The binder covers a patch of helices and adjoining loop on Ant19, a Streptomyces protein, where leucines and aromatic rings lie among polar side chains. It is a 90-residue minibinder that faces this surface with its second and third helices. All structures and outcomes here come from computation, and none was measured in an experiment.

Target: MTDNLAAQSPSTSGDAEAAAEVVRRIWAQVLEVSPDSVDVHHSDFFEMGGYSLLALQAIGRILAEYGVDEVEAVEWEGELLNRLFENATPMTQAEFLAEKGCGTPSAANSTHV

Starting binder: SEEERRERERLRRELDDLERELRRKKRELERSPRSGSRAFRILIADAARAIRDIREYKRNIGEIPIERIEAYIQYVERFIDIIQRFLEAA

Every edit is to the binder. Each design is compared with the working design, the best so far, which at first is the starting binder.

## Design 1

What does R49->M + F86->D do? The modelled interaction gets weaker. Methionine still lies against target Y51, as arginine did, but aspartate only grazes target N82 and F85, where phenylalanine rested. A small charged group probably covers F85 poorly, though either edit could be responsible. Neither is kept.

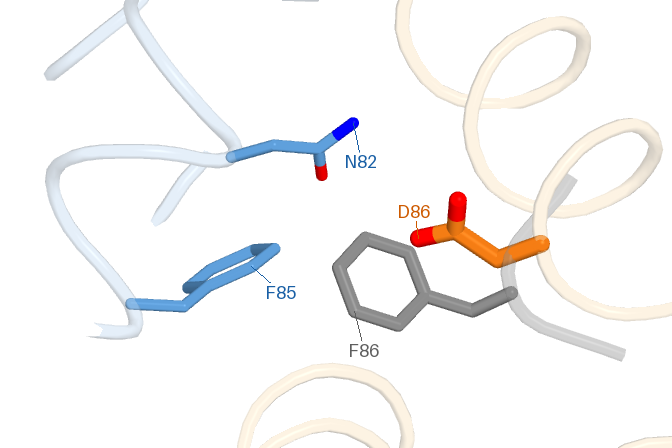
F86->D beside target N82 and F85, with the old side chain in gray, the new in orange and target residues in blue. Throughout, dashed lines are the polar contacts of just the one model drawn; a bond that most other predictions lack is treated as absent in the text.

## Design 2

How does I42->F + L43->V + R49->W fare? The modelled interaction becomes far weaker. Binder I42 touched target F46 and F85, L43 touched F85, and R49 lay along Y51. The variant cannot be placed reliably, so its contacts offer no explanation, and it is dropped.

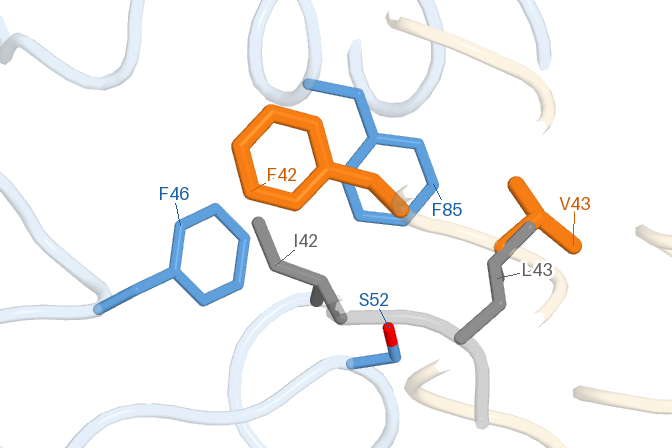
I42->F + L43->V with target F46, S52 and F85.

## Design 3

What follows from A39->V + Y75->L? The modelled interaction gets stronger. The partners stay the same: target F85 for binder position 39, and target L56 and Q57 for position 75. Valine may offer the ring more nonpolar surface, and leucine may fit more neatly than tyrosine. Both edits enter the working design.

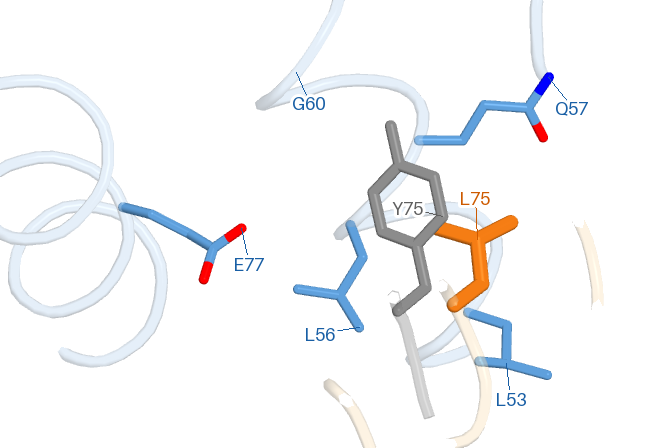
Y75->L among target L53, L56, Q57, G60 and E77.

## Design 4

What about F86->K? This strengthens the modelled interaction. In the working design, binder F86 rests only on target F85. Lysine keeps that contact and adds a hydrogen bond to target N82. Its long carbon chain and polar tip seem to suit this mixed spot, which the short aspartate hardly reached. K86 stays.

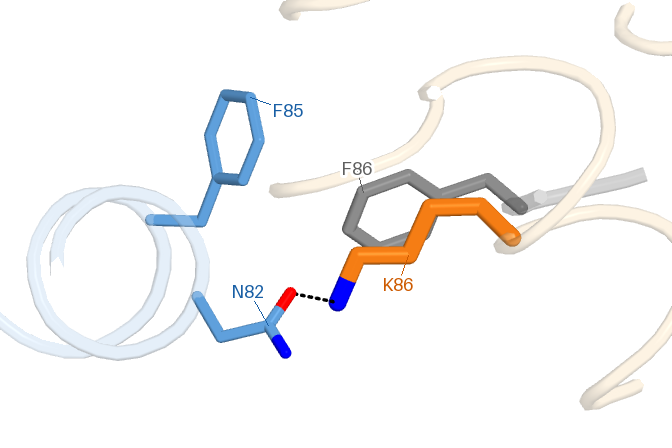
F86->K next to target N82 and F85.

## Design 5

Where does R41->K + I82->Y lead? To a stronger modelled interaction. Neither residue at binder position 41 touches the target steadily. Binder I82 met target L56 and L81, whereas tyrosine lies against L81, N82 and F85 and hydrogen-bonds to N82. Meanwhile, binder I42 loses target F46, and binder K86 loses F85. The tyrosine is the likelier source of the gain, but it is not tested alone. Both edits carry forward.

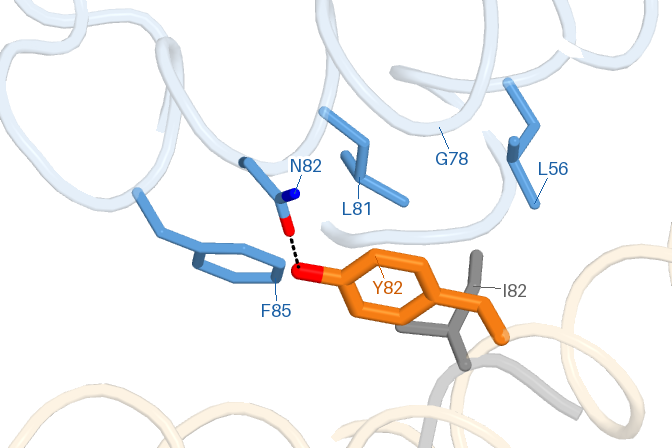
I82->Y with target L56, G78, L81, N82 and F85.

## Design 6

What does I42->F do alone? The modelled interaction stays about the same. Phenylalanine touches target F85 as isoleucine did, and its extra bulk finds no new partner. This suggests that it was not the sole trouble in design 2, although the surrounding binder has since changed. I42 remains.

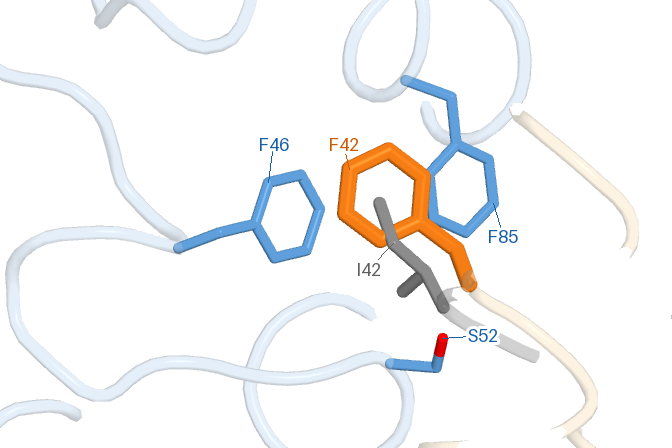
I42->F near target F46, S52 and F85.

## Design 7

How does R68->Q play out? It leaves the modelled interaction essentially unchanged. Neither side chain makes lasting contact with the target, which probably explains why removing the charge matters so little. The edit is not adopted.

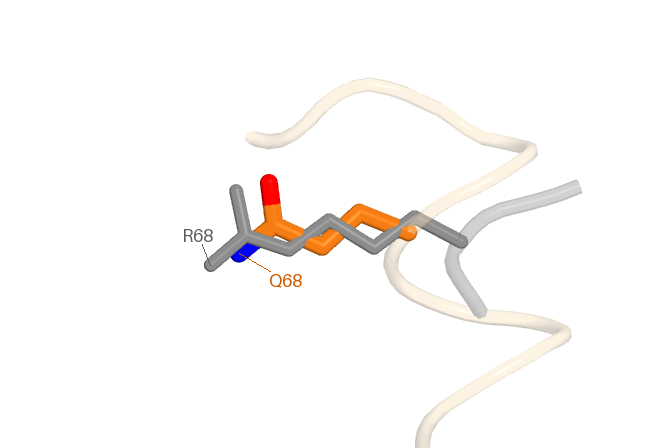
R68->Q, with no target residue near enough to draw.

## Design 8

What comes of R49->A + Y72->D? The modelled interaction weakens sharply. Binder R49 lay against target Y51 and binder Y72 against target L53, and neither shorter replacement holds a contact. Binder V76 now meets L53, apparently without making up the loss. The working design stands.

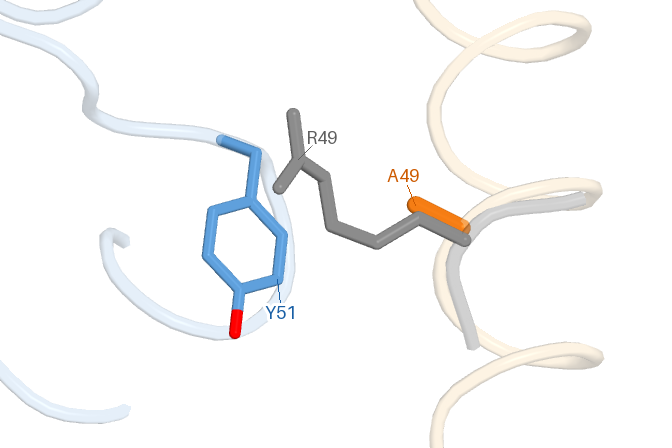
R49->A beside target Y51.

## Design 9

What happens with D46->Q + Y82->P? The result is a much weaker modelled interaction, with no trustworthy binding arrangement. Binder D46 sat against target Y51 and S52, hydrogen-bonding to the serine's side chain and backbone. Binder Y82 met target L81, N82 and F85. Glutamine may be too long for the first site, and proline may distort helix 3 at the second. Both are discarded.

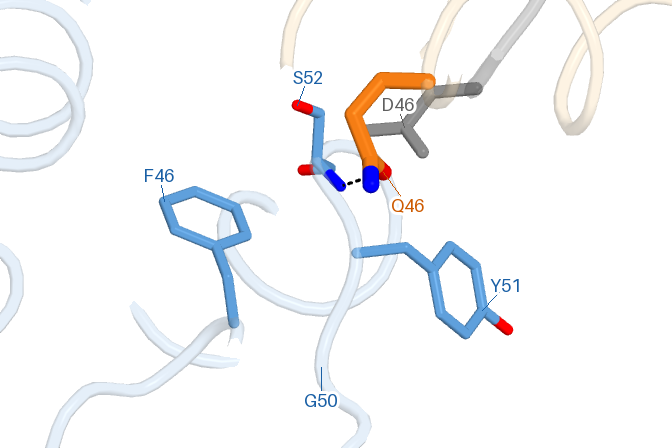
D46->Q with target F46, G50, Y51 and S52.

## Design 10

How does V39->L + I42->M + Y72->N compare? The modelled interaction grows stronger. Leucine keeps the contact with target F85, and flexible methionine reaches target F46 as well as F85. Asparagine only brushes target L53, which tyrosine covered.

Further along helix 2, binder A50 now touches target L53, binder R49 hydrogen-bonds to the backbone of target G49, and binder D53 hydrogen-bonds to target Y51. The helix may be sitting more closely, though no one edit can be credited. All three are kept.

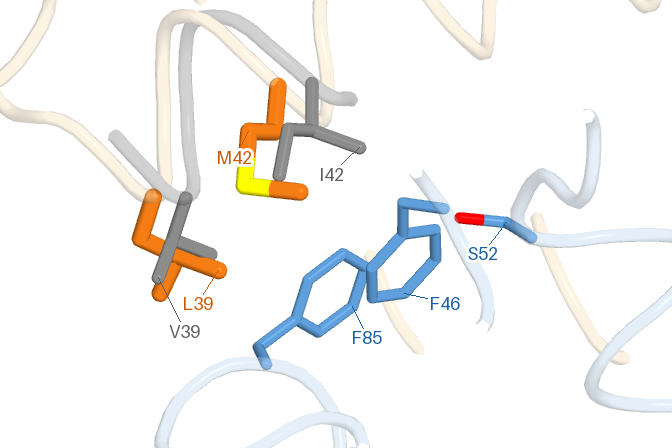
I42->M + V39->L with target F46, S52 and F85.

## Design 11

And R49->F + F79->L? The modelled interaction is far weaker, and the binder's placement becomes uncertain. Phenylalanine cannot make the hydrogen bond from binder R49 to target G49. Leucine may also fill less of the space that binder F79 occupied against target S52 and L53. Neither edit is retained.

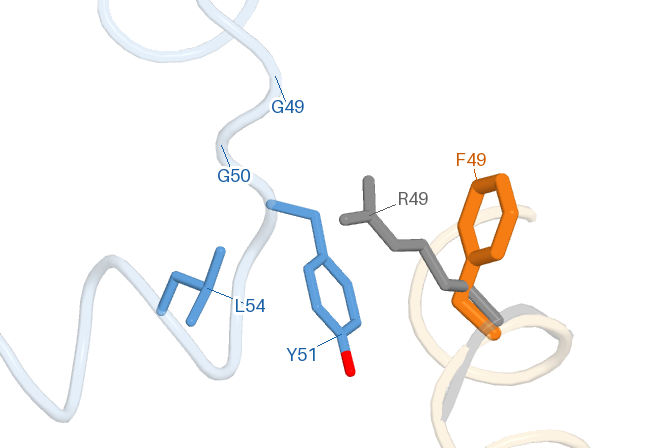
R49->F overlaid on the earlier design's pose, with target G49, G50, Y51 and L54.

## Design 12

What is the effect of R49->N? It weakens the modelled interaction. Asparagine still touches target Y51 but loses the bond to the target G49 backbone, and binder D53 loses its bond to Y51. A new bond from binder R78 to the target L56 backbone does not appear to compensate. Arginine's reach probably matters here, and R49 stays.

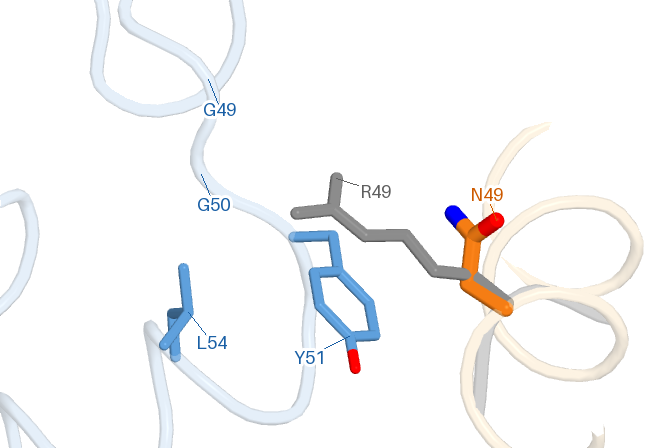
R49->N beside target G49, G50, Y51 and L54.

## Design 13

What does L43->E + D53->S + N72->I bring? A large drop in the modelled interaction, with no dependable placement. Binder L43 rested on target F85, binder D53 bonded to target Y51, and binder N72 skimmed target L53. A charge beside F85 or a shortened partner for Y51 could be costly, but the causes cannot be separated. The variant is set aside.

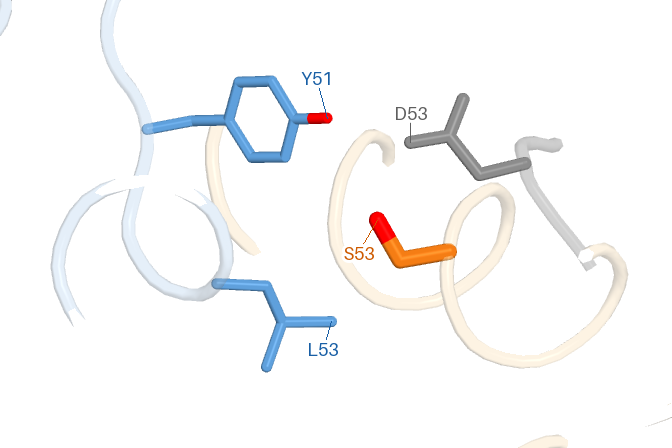
D53->S near target Y51 and L53.

## Design 14

How does M42->I + L75->Y turn out? The modelled interaction gets weaker. Both edits restore starting residues. Isoleucine keeps target F85 but loses F46, while tyrosine meets target L56 and Q57 just as leucine did. The lost contact is a plausible cause, though tyrosine may contribute. M42 and L75 remain.

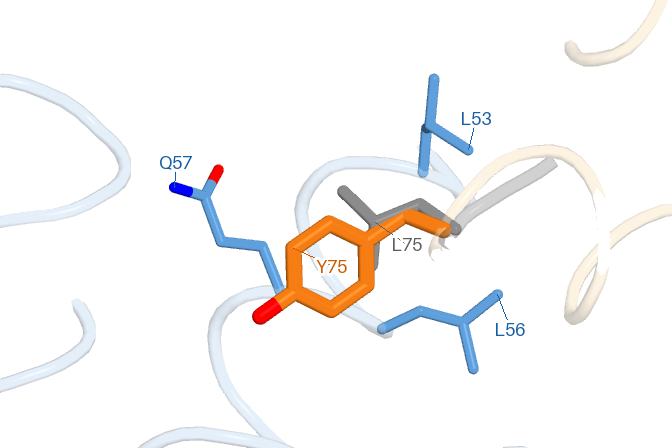
L75->Y with target L53, L56 and Q57.

## Design 15

What results from L39->F + D53->Y + F79->Y? The modelled interaction falls steeply, and no reliable complex emerges. Binder L39 met target F85, binder D53 bonded to target Y51, and binder F79 lay against target S52 and L53. Every replacement is larger, so crowding is possible, but there are no new contacts to confirm it. None is kept.

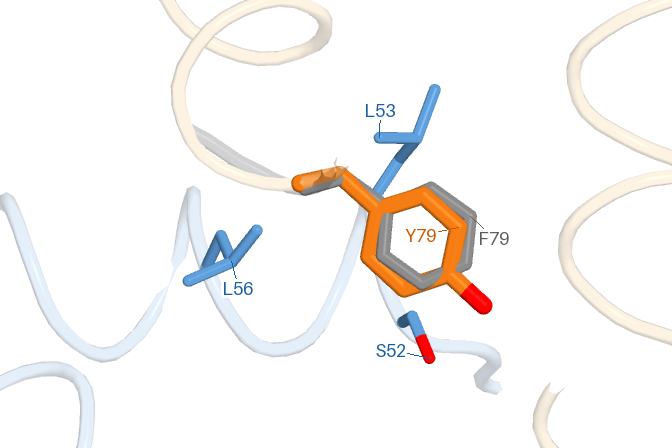
F79->Y superimposed on the earlier design's pose, with target S52, L53 and L56.

## Design 16

What does L75->Y + K86->H change? The modelled interaction weakens. Histidine preserves lysine's hydrogen bond to target N82, and tyrosine adds target L53 to leucine's partners, L56 and Q57, so the contacts do not explain the decline. Together with designs 3 and 14, this suggests that leucine suits binder position 75 better, though that swap is never made alone. The edits are dropped.

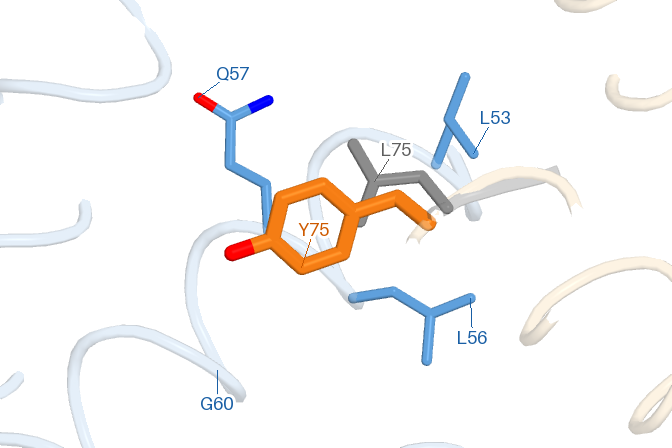
L75->Y among target L53, L56, Q57 and G60.

## What this target wants

Design 10 is the best overall, with a confidently predicted interface and a far stronger modelled interaction than the start. It carries A39->L + R41->K + I42->M + Y72->N + Y75->L + I82->Y + F86->K.

Final binder: SEEERRERERLRRELDDLERELRRKKRELERSPRSGSRLFKMLIADAARAIRDIREYKRNIGEIPIERIEANIQLVERFIDYIQRKLEAA

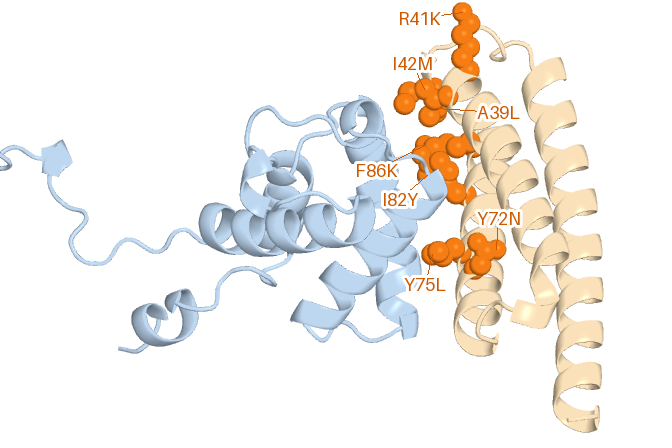
The final complex, with the target pale blue, the binder pale orange and side chains that differ from the start as orange spheres.

On binder helix 2, the predictions favor nonpolar L39, M42 and L43 around target F85, with the methionine also reaching target F46. Further along, they favor hydrogen-bonding side chains: binder D46 for target S52, binder R49 for the target G49 backbone, and binder D53 for target Y51. Small binder A50 fits against target L53.

On helix 3, they favor binder L75 against target L56 and Q57, and binder F79 against target S52 and L53, while binder R78 forms a salt bridge with target E77. Around target N82, they favor side chains that combine a nonpolar body with a polar tip, as binder Y82 and K86 do.

The clearest thing to avoid is shortening binder R49 to asparagine, and every design replacing that arginine has a weaker modelled interaction. On evidence from combined edits only, the predictions also disfavor acidic side chains beside target F85, tyrosine at binder position 75, proline within helix 3, and replacing binder D46, D53 or F79.